Substitutions in a minibinder against the beta-lactamase repressor

The target is the beta-lactamase repressor from Eubacteriales, possibly a single domain of it.

Target sequence: MKKIPKSELLVMNFIWDKGIDKIPAREVANYMENSHGWTKGTTGKVLSRLSDKGFLEFEKDGRNTIYTIKVKHEEYLKFETKDFLELIHKNSIHSFISSLGCENEMSDDDIKELEQWLKKMK

Starting binder sequence: NFLSAKELNEIIIEILEILLIKAIRYYNRAEREGDKSKESIRLKKRAAKVIDELSELIEARKALLQ

Predicted complex (target, then binder):
Amino acid sequence: MKKIPKSELLVMNFIWDKGIDKIPAREVANYMENSHGWTKGTTGKVLSRLSDKGFLEFEKDGRNTIYTIKVKHEEYLKFETKDFLELIHKNSIHSFISSLGCENEMSDDDIKELEQWLKKMK
Amino acid sequence: NFLSAKELNEIIIEILEILLIKAIRYYNRAEREGDKSKESIRLKKRAAKVIDELSELIEARKALLQ
């Protein structure tokens, strides 16, 4: 499973919130236009990328394009959480975690380390 | 002890918010007490970028929980 960027997550959050397995492409496009000002073309491209990544499956129902959910919200959340915790562990960010219980201020070196950690989160 | 993915993400968000607060405090201290050296100016700019990136990461993590 791959991490998805914010634009793709916005679409998936809407689809997951519907609580149904299938959604017409038009319904997604209407929501994204009203909520975020996206064109139908923009929404179509994001839906295509989600299908390419295996999050959705494309099908035709007459003139309509229908998407089926292939990755459930809980499945993605578990994946993202595991991936994030692994990055915390590998990057030894636990020194920052230890400082959370103290009133210590960030040093120059702490800022530099946090910057490097954030670069690895991309 | 078993935590759900939602509960783990809530903890992650809390940790990131504490890091953000500390980064903002660093920036504000550097603004008040920093000298005009190239190193001080560069570190303050790096802290500002860290603040922006932490804010974006927190928002992205919160979006996972919608």

Every structure and binding effect described here is computed rather than measured.

The first candidate is A5I/E53D. Binder Ala5, in helix 1, rests against target Leu77 and Lys78, while Glu53, in helix 2, grazes target Leu118 and Lys122. How does its affinity compare with that of the starting design, our incumbent?

Prediction: It matches the incumbent closely and is not kept. Ile5 finds no new partners. Asp53 forms a salt bridge with target Lys122, but binder Lys49 nears that same positive charge and some packing on target Leu100 is lost, so the effects may cancel.

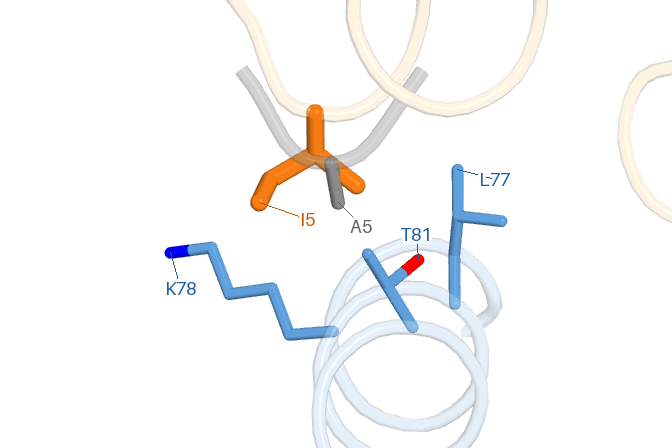
A5I beside target Leu77, Lys78 and Thr81, with the old side chain gray, the new one orange and target residues blue. These views use one predicted model apiece and draw its polar contacts as dashes; the description keeps to bonds found in a majority of the models.

Binder Ala23 brushes target Met106 and Ile111, and Val50 nestles against target Leu114, Glu115 and Leu118. Does A23R/V50N enhance affinity?

Prediction: No, it is greatly diminished, and the binder cannot be placed reliably. Polar groups may be unwelcome on this largely hydrophobic surface, though neither substitution can be singled out.

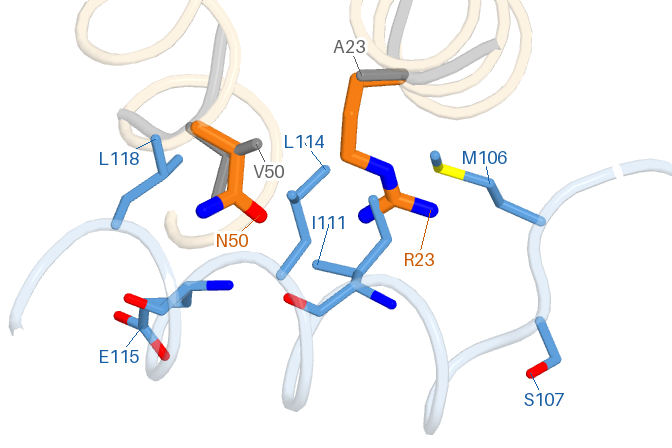
A23R/V50N laid onto the incumbent's pose, near target Met106, Ile111, Leu114 and Leu118.

Binder Leu16 touches target Phe84 and Trp117, and Glu39 pairs with target Lys112. Does L16P/E39I do anything to binding?

Prediction: Yes, it weakens it. Neither new residue holds a steady contact. Proline may also distort helix 1, but its cost cannot be separated from that of the lost salt bridge.

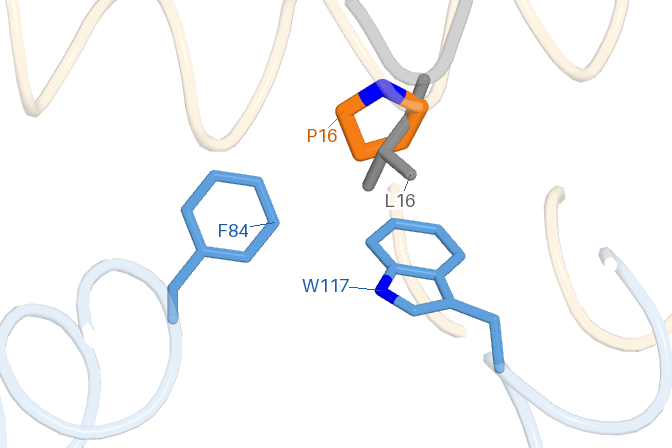
L16P with target Phe84 and Trp117.

In helix 1, binder Ile15 leans on target Leu100. How does I15S compare with the incumbent?

Prediction: It outperforms the incumbent and replaces it. Ser15 only skims Leu100, and packing elsewhere thins, so the contacts do not explain the gain.

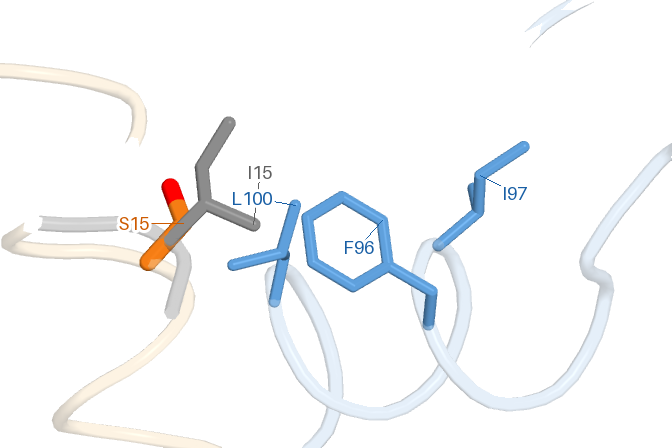
I15S with target Phe96, Ile97 and Leu100.

In helix 2, binder Leu57 lies against target Trp117. Does L57W show enhanced affinity?

Prediction: No, diminished. Trp57 reaches target Phe84, Leu118 and Met121 but leaves Trp117, suggesting that the bulky ring fits this spot less well than leucine.

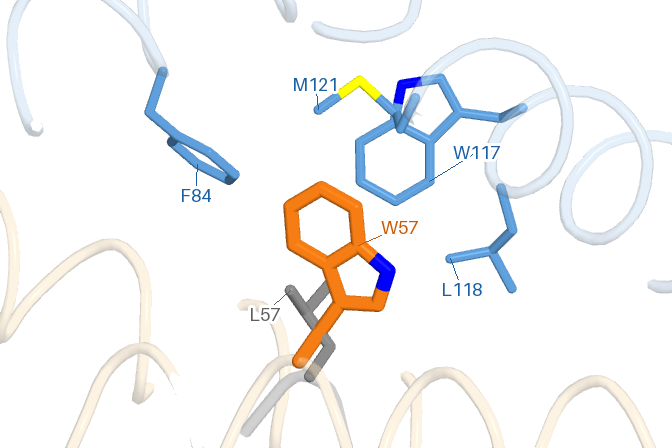
L57W among target Phe84, Trp117, Leu118 and Met121.

Near the end of helix 2, binder Ala63 makes a backbone hydrogen bond to target Asn13. Does A63L affect binding at all?

Prediction: Yes, it strengthens it, and joins I15S in the incumbent. Leu63 keeps the hydrogen bond and adds packing against target Lys6, Leu9 and Leu10, probably covering nonpolar surface that alanine cannot reach.

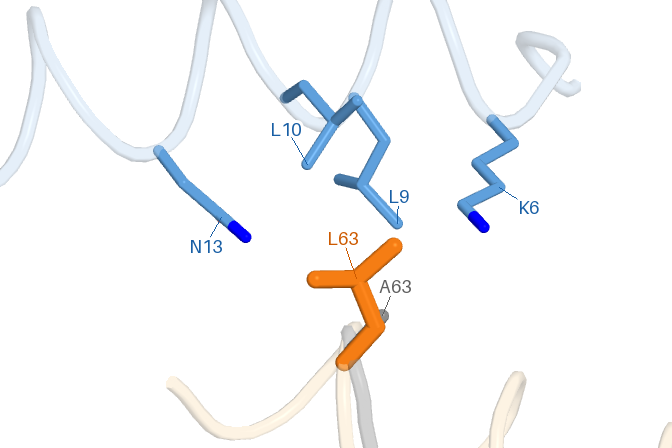
A63L with target Lys6, Leu9, Leu10 and Asn13.

In this incumbent, binder Glu53 forms a salt bridge with target Lys122. How does E53D alone measure up?

Prediction: It is a close match, so Glu53 stays. The shorter aspartate keeps the bridge and touches target Leu118, suggesting that either acid serves here.

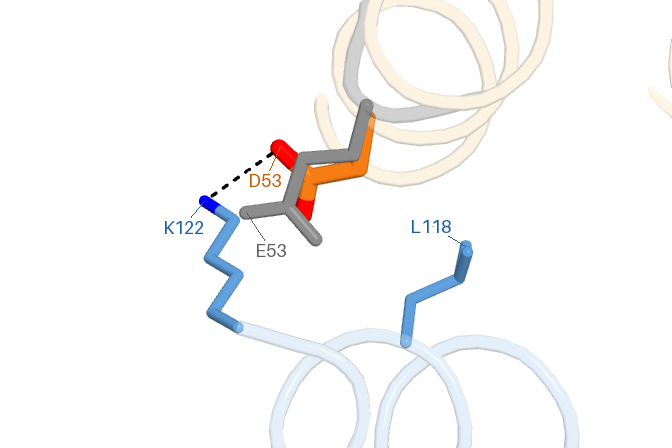
E53D with target Leu118 and Lys122.

The binder's own Lys6 just reaches target Leu77, while its Ala60 has no steady partner. Is affinity enhanced by K6R/A60M?

Prediction: Yes, enhanced, and both substitutions are carried forward. Arg6 lies along target Leu77 and bridges to Glu74. Met60 covers target Lys6 and Leu9, and binder Glu59 gains a salt bridge to that lysine. Charge pairing and hydrophobic burial may both help, but each substitution's share is unknown.

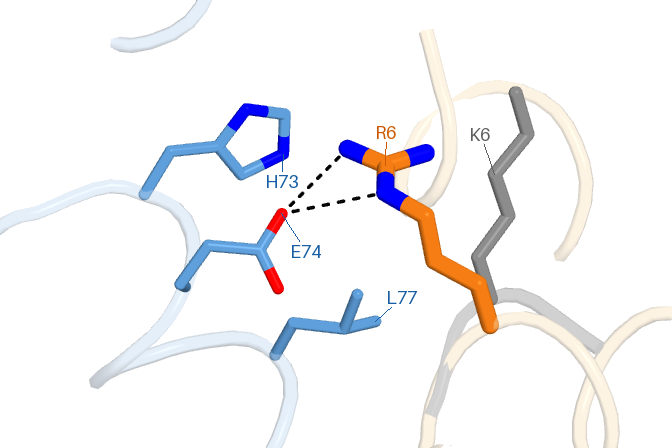
K6R with target His73, Glu74 and Leu77.

Binder Ala5 still sits against target Leu77 and Lys78. Does A5P make any difference to binding?

Prediction: Not really, it is neutral, and Ala5 stays. Pro5 keeps both contacts and adds target Thr81. Proline is often tolerated near the start of a helix, which may be why it costs nothing apparent.

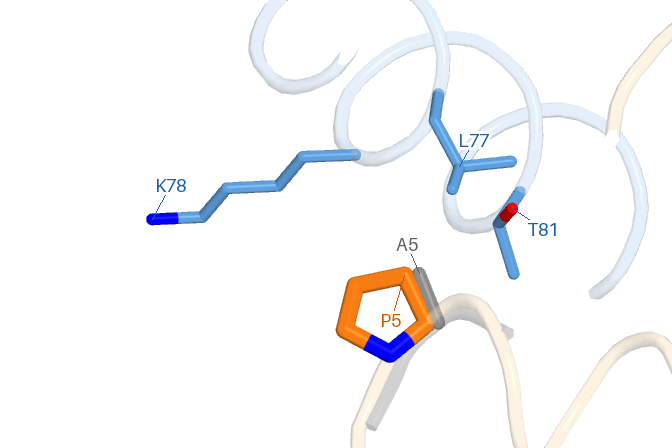
A5P with target Leu77, Lys78 and Thr81.

Binder Asn9, in helix 1, hydrogen-bonds to target Thr81, and Glu53 pairs with target Lys122. Where does N9I/E53D stand against the incumbent?

Prediction: It falls far short. Asp53 keeps its bridge, but Ile9 trades the hydrogen bond for contact with target Leu77, and binder Arg6 loses target Glu74. Since E53D alone is predicted to be neutral, N9I is the likelier cause.

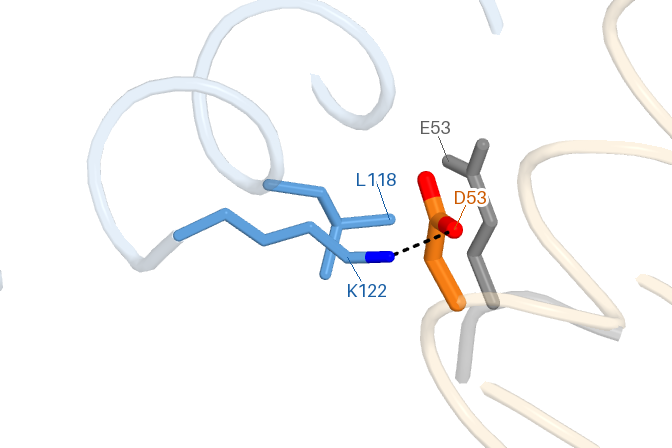
E53D, from the N9I/E53D candidate, with target Leu118 and Lys122.

In helix 2, binder Leu43 contacts target Asp108 and Lys112, and Val50 contacts target Leu114, Glu115 and Leu118. Does L43Y/V50T raise affinity?

Prediction: No, it lowers it. Tyr43 meets target Asp108 and Ile111, while Thr50 touches target Ile111 and Leu114 but loses Glu115 and Leu118. As with V50N, a polar side chain may suit the leucine patch poorly, though neither is tested alone.

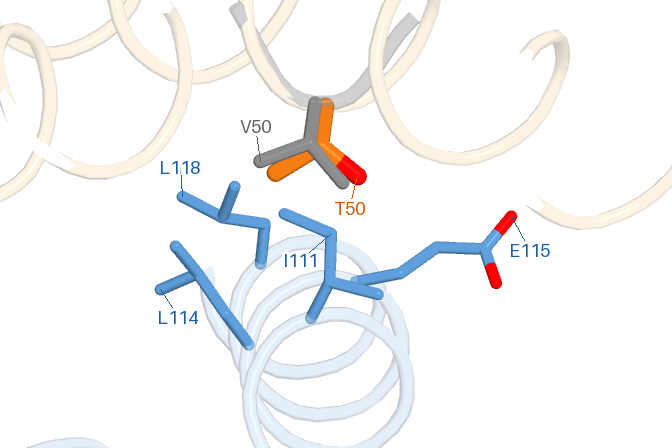
V50T with target Ile111, Leu114, Glu115 and Leu118.

Binder Arg46 bridges to target Glu115 while lying near the like charge of Lys112, and binder Ala47 tucks against target Ile111. Does R46Y/A47Y change binding?

Prediction: Yes, it weakens it sharply. Neither tyrosine finds a steady partner, and binder Tyr26 loses its hydrogen bond to target Asp108. Besides removing a salt bridge, the rings may crowd this part of the interface out of position.

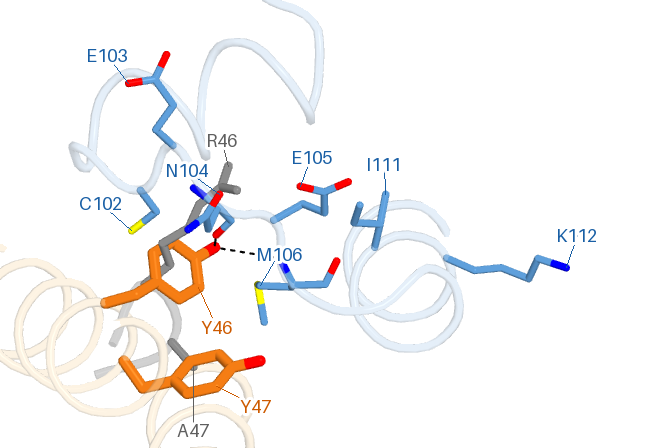
R46Y/A47Y with target Glu105, Met106, Ile111 and Lys112.

Binder Leu8 touches target Thr81, while Leu63 rests on target Lys6 and Leu10. How does L8M/L63I compare in affinity?

Prediction: It falls far below the incumbent. Met8 shifts to target Leu85, Ile63 keeps leucine's partners and adds target Leu9, and binder Leu57 loses target Trp117. These changes hardly explain so large a drop, though isoleucine's lower helix propensity could contribute.

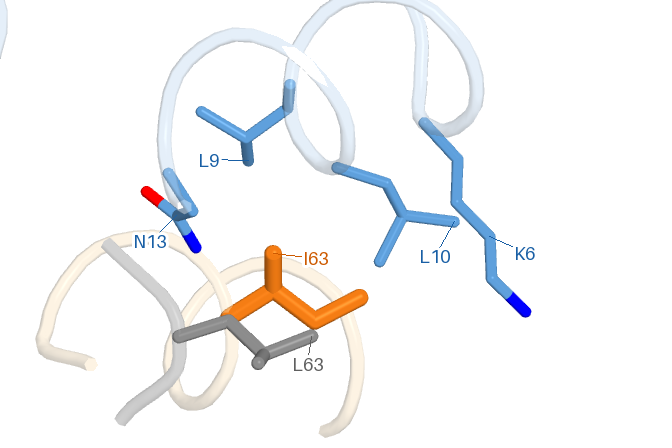
L63I with target Lys6, Leu9, Leu10 and Asn13.

Binder Lys49, in helix 2, has no lasting contact with the target. Does K49R bring enhanced affinity?

Prediction: No, comparable, so Lys49 stays. Arg49 gains a salt bridge to target Glu115, which perhaps adds little because binder Arg46 already pairs with that acid.

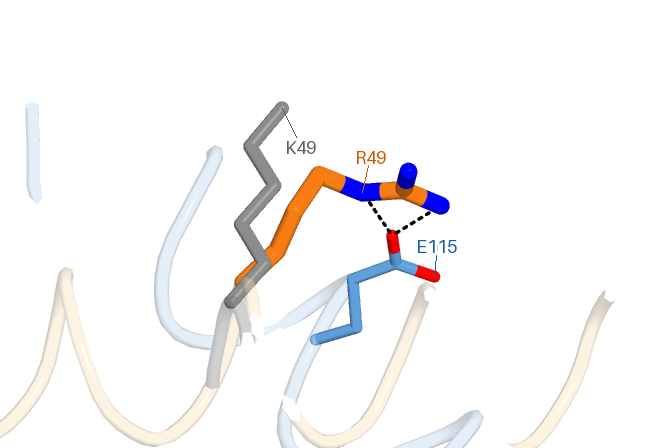
K49R with target Glu115.

In helix 1, binder Lys22 lies across target Leu100 and Met106 and hydrogen-bonds to the backbone of target Gly101 and Asn104. Does K22M do anything to binding?

Prediction: Yes, it weakens it greatly. Met22 retains only Met106, and binder Tyr26 and Arg29 lose contacts with the same target loop. Methionine resembles lysine's nonpolar stem but lacks the amino group that probably holds the loop in place.

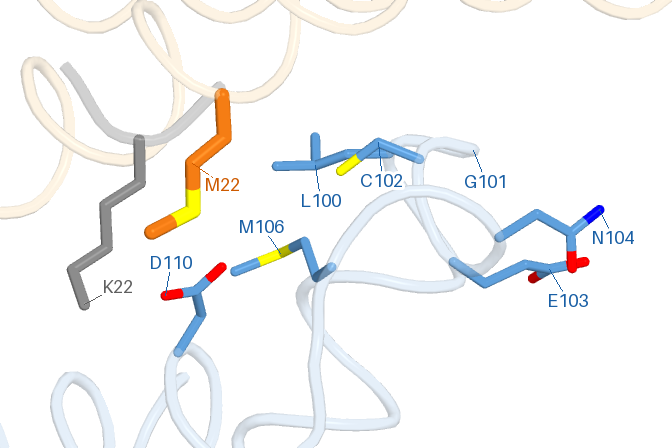
K22M with target Leu100, Gly101, Asn104 and Met106.

Binder Arg6 engages target Glu74 and Leu77, and Ile12 sits against target Phe84. How does R6I/I12K fare against the incumbent?

Prediction: It falls short by a wide margin. Ile6 keeps Leu77 but loses the salt bridge. Lys12 touches target Phe84, Leu85 and Ile88 and hydrogen-bonds to His94. The lost bridge, a charge placed among hydrophobic residues, or both may outweigh the added contacts.

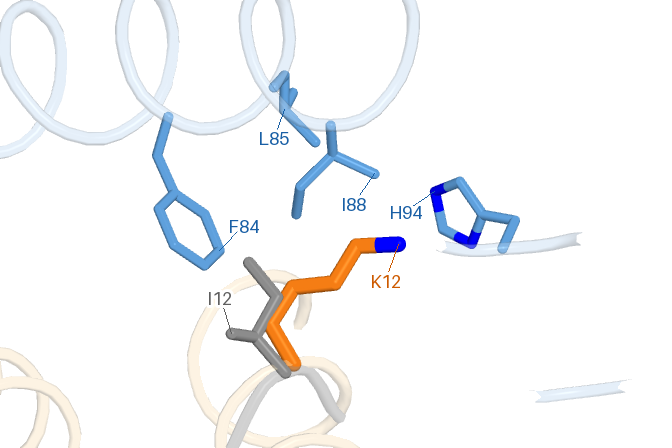
I12K with target Phe84, Leu85, Ile88 and His94.

The N9I candidate changes only binder Asn9, the hydrogen-bond partner of target Thr81. Is its affinity enhanced?

Prediction: No, greatly diminished. Ile9 touches target Leu77 and Thr81 without the hydrogen bond. As in N9I/E53D, binder Arg6 loses target Glu74 and binder Leu57 loses target Trp117, suggesting that asparagine helps align both helices on the target.

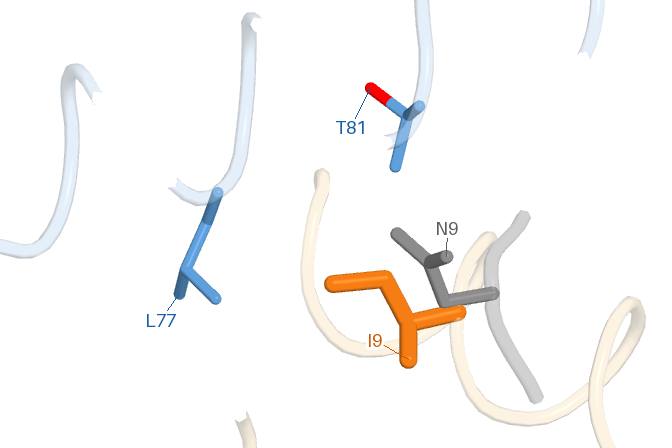
N9I with target Leu77 and Thr81.

The best design overall is K6R/I15S/A60M/A63L. It is predicted to bind far better than the start, with a confidently modelled interface.

Final binder sequence: NFLSARELNEIIIESLEILLIKAIRYYNRAEREGDKSKESIRLKKRAAKVIDELSELIEMRKLLLQ

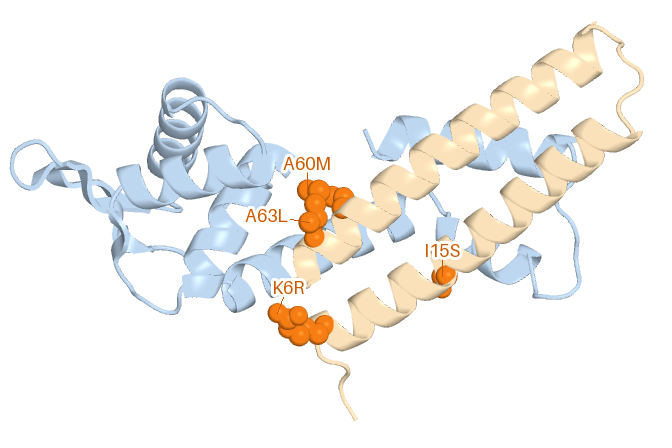
The final complex, with the target pale blue, the binder pale orange and the side chains that differ from the start as orange spheres.

On binder helix 1, the predictions favor specific polar partners: Asn9 for target Thr81 and Lys22 for the backbone of target Gly101 and Asn104. They also prefer serine to isoleucine at position 15, for unclear reasons. On helix 2, they favor leucine at 57 against target Trp117 and at 63 against target Lys6 and Leu10. Binder Arg6 and Met60 are favored together, one pairing with target Glu74 and the other covering target Leu9.

Less directly, paired substitutions support keeping hydrophobic residues at binder positions 12, 16 and 50, arginine at 46 and a small residue at 47. The predictions argue against swapping the hydrogen-bonding side chains at 9 and 22 for nonpolar ones, adding large aromatic rings to the contact face of helix 2, or placing proline in the middle of helix 1.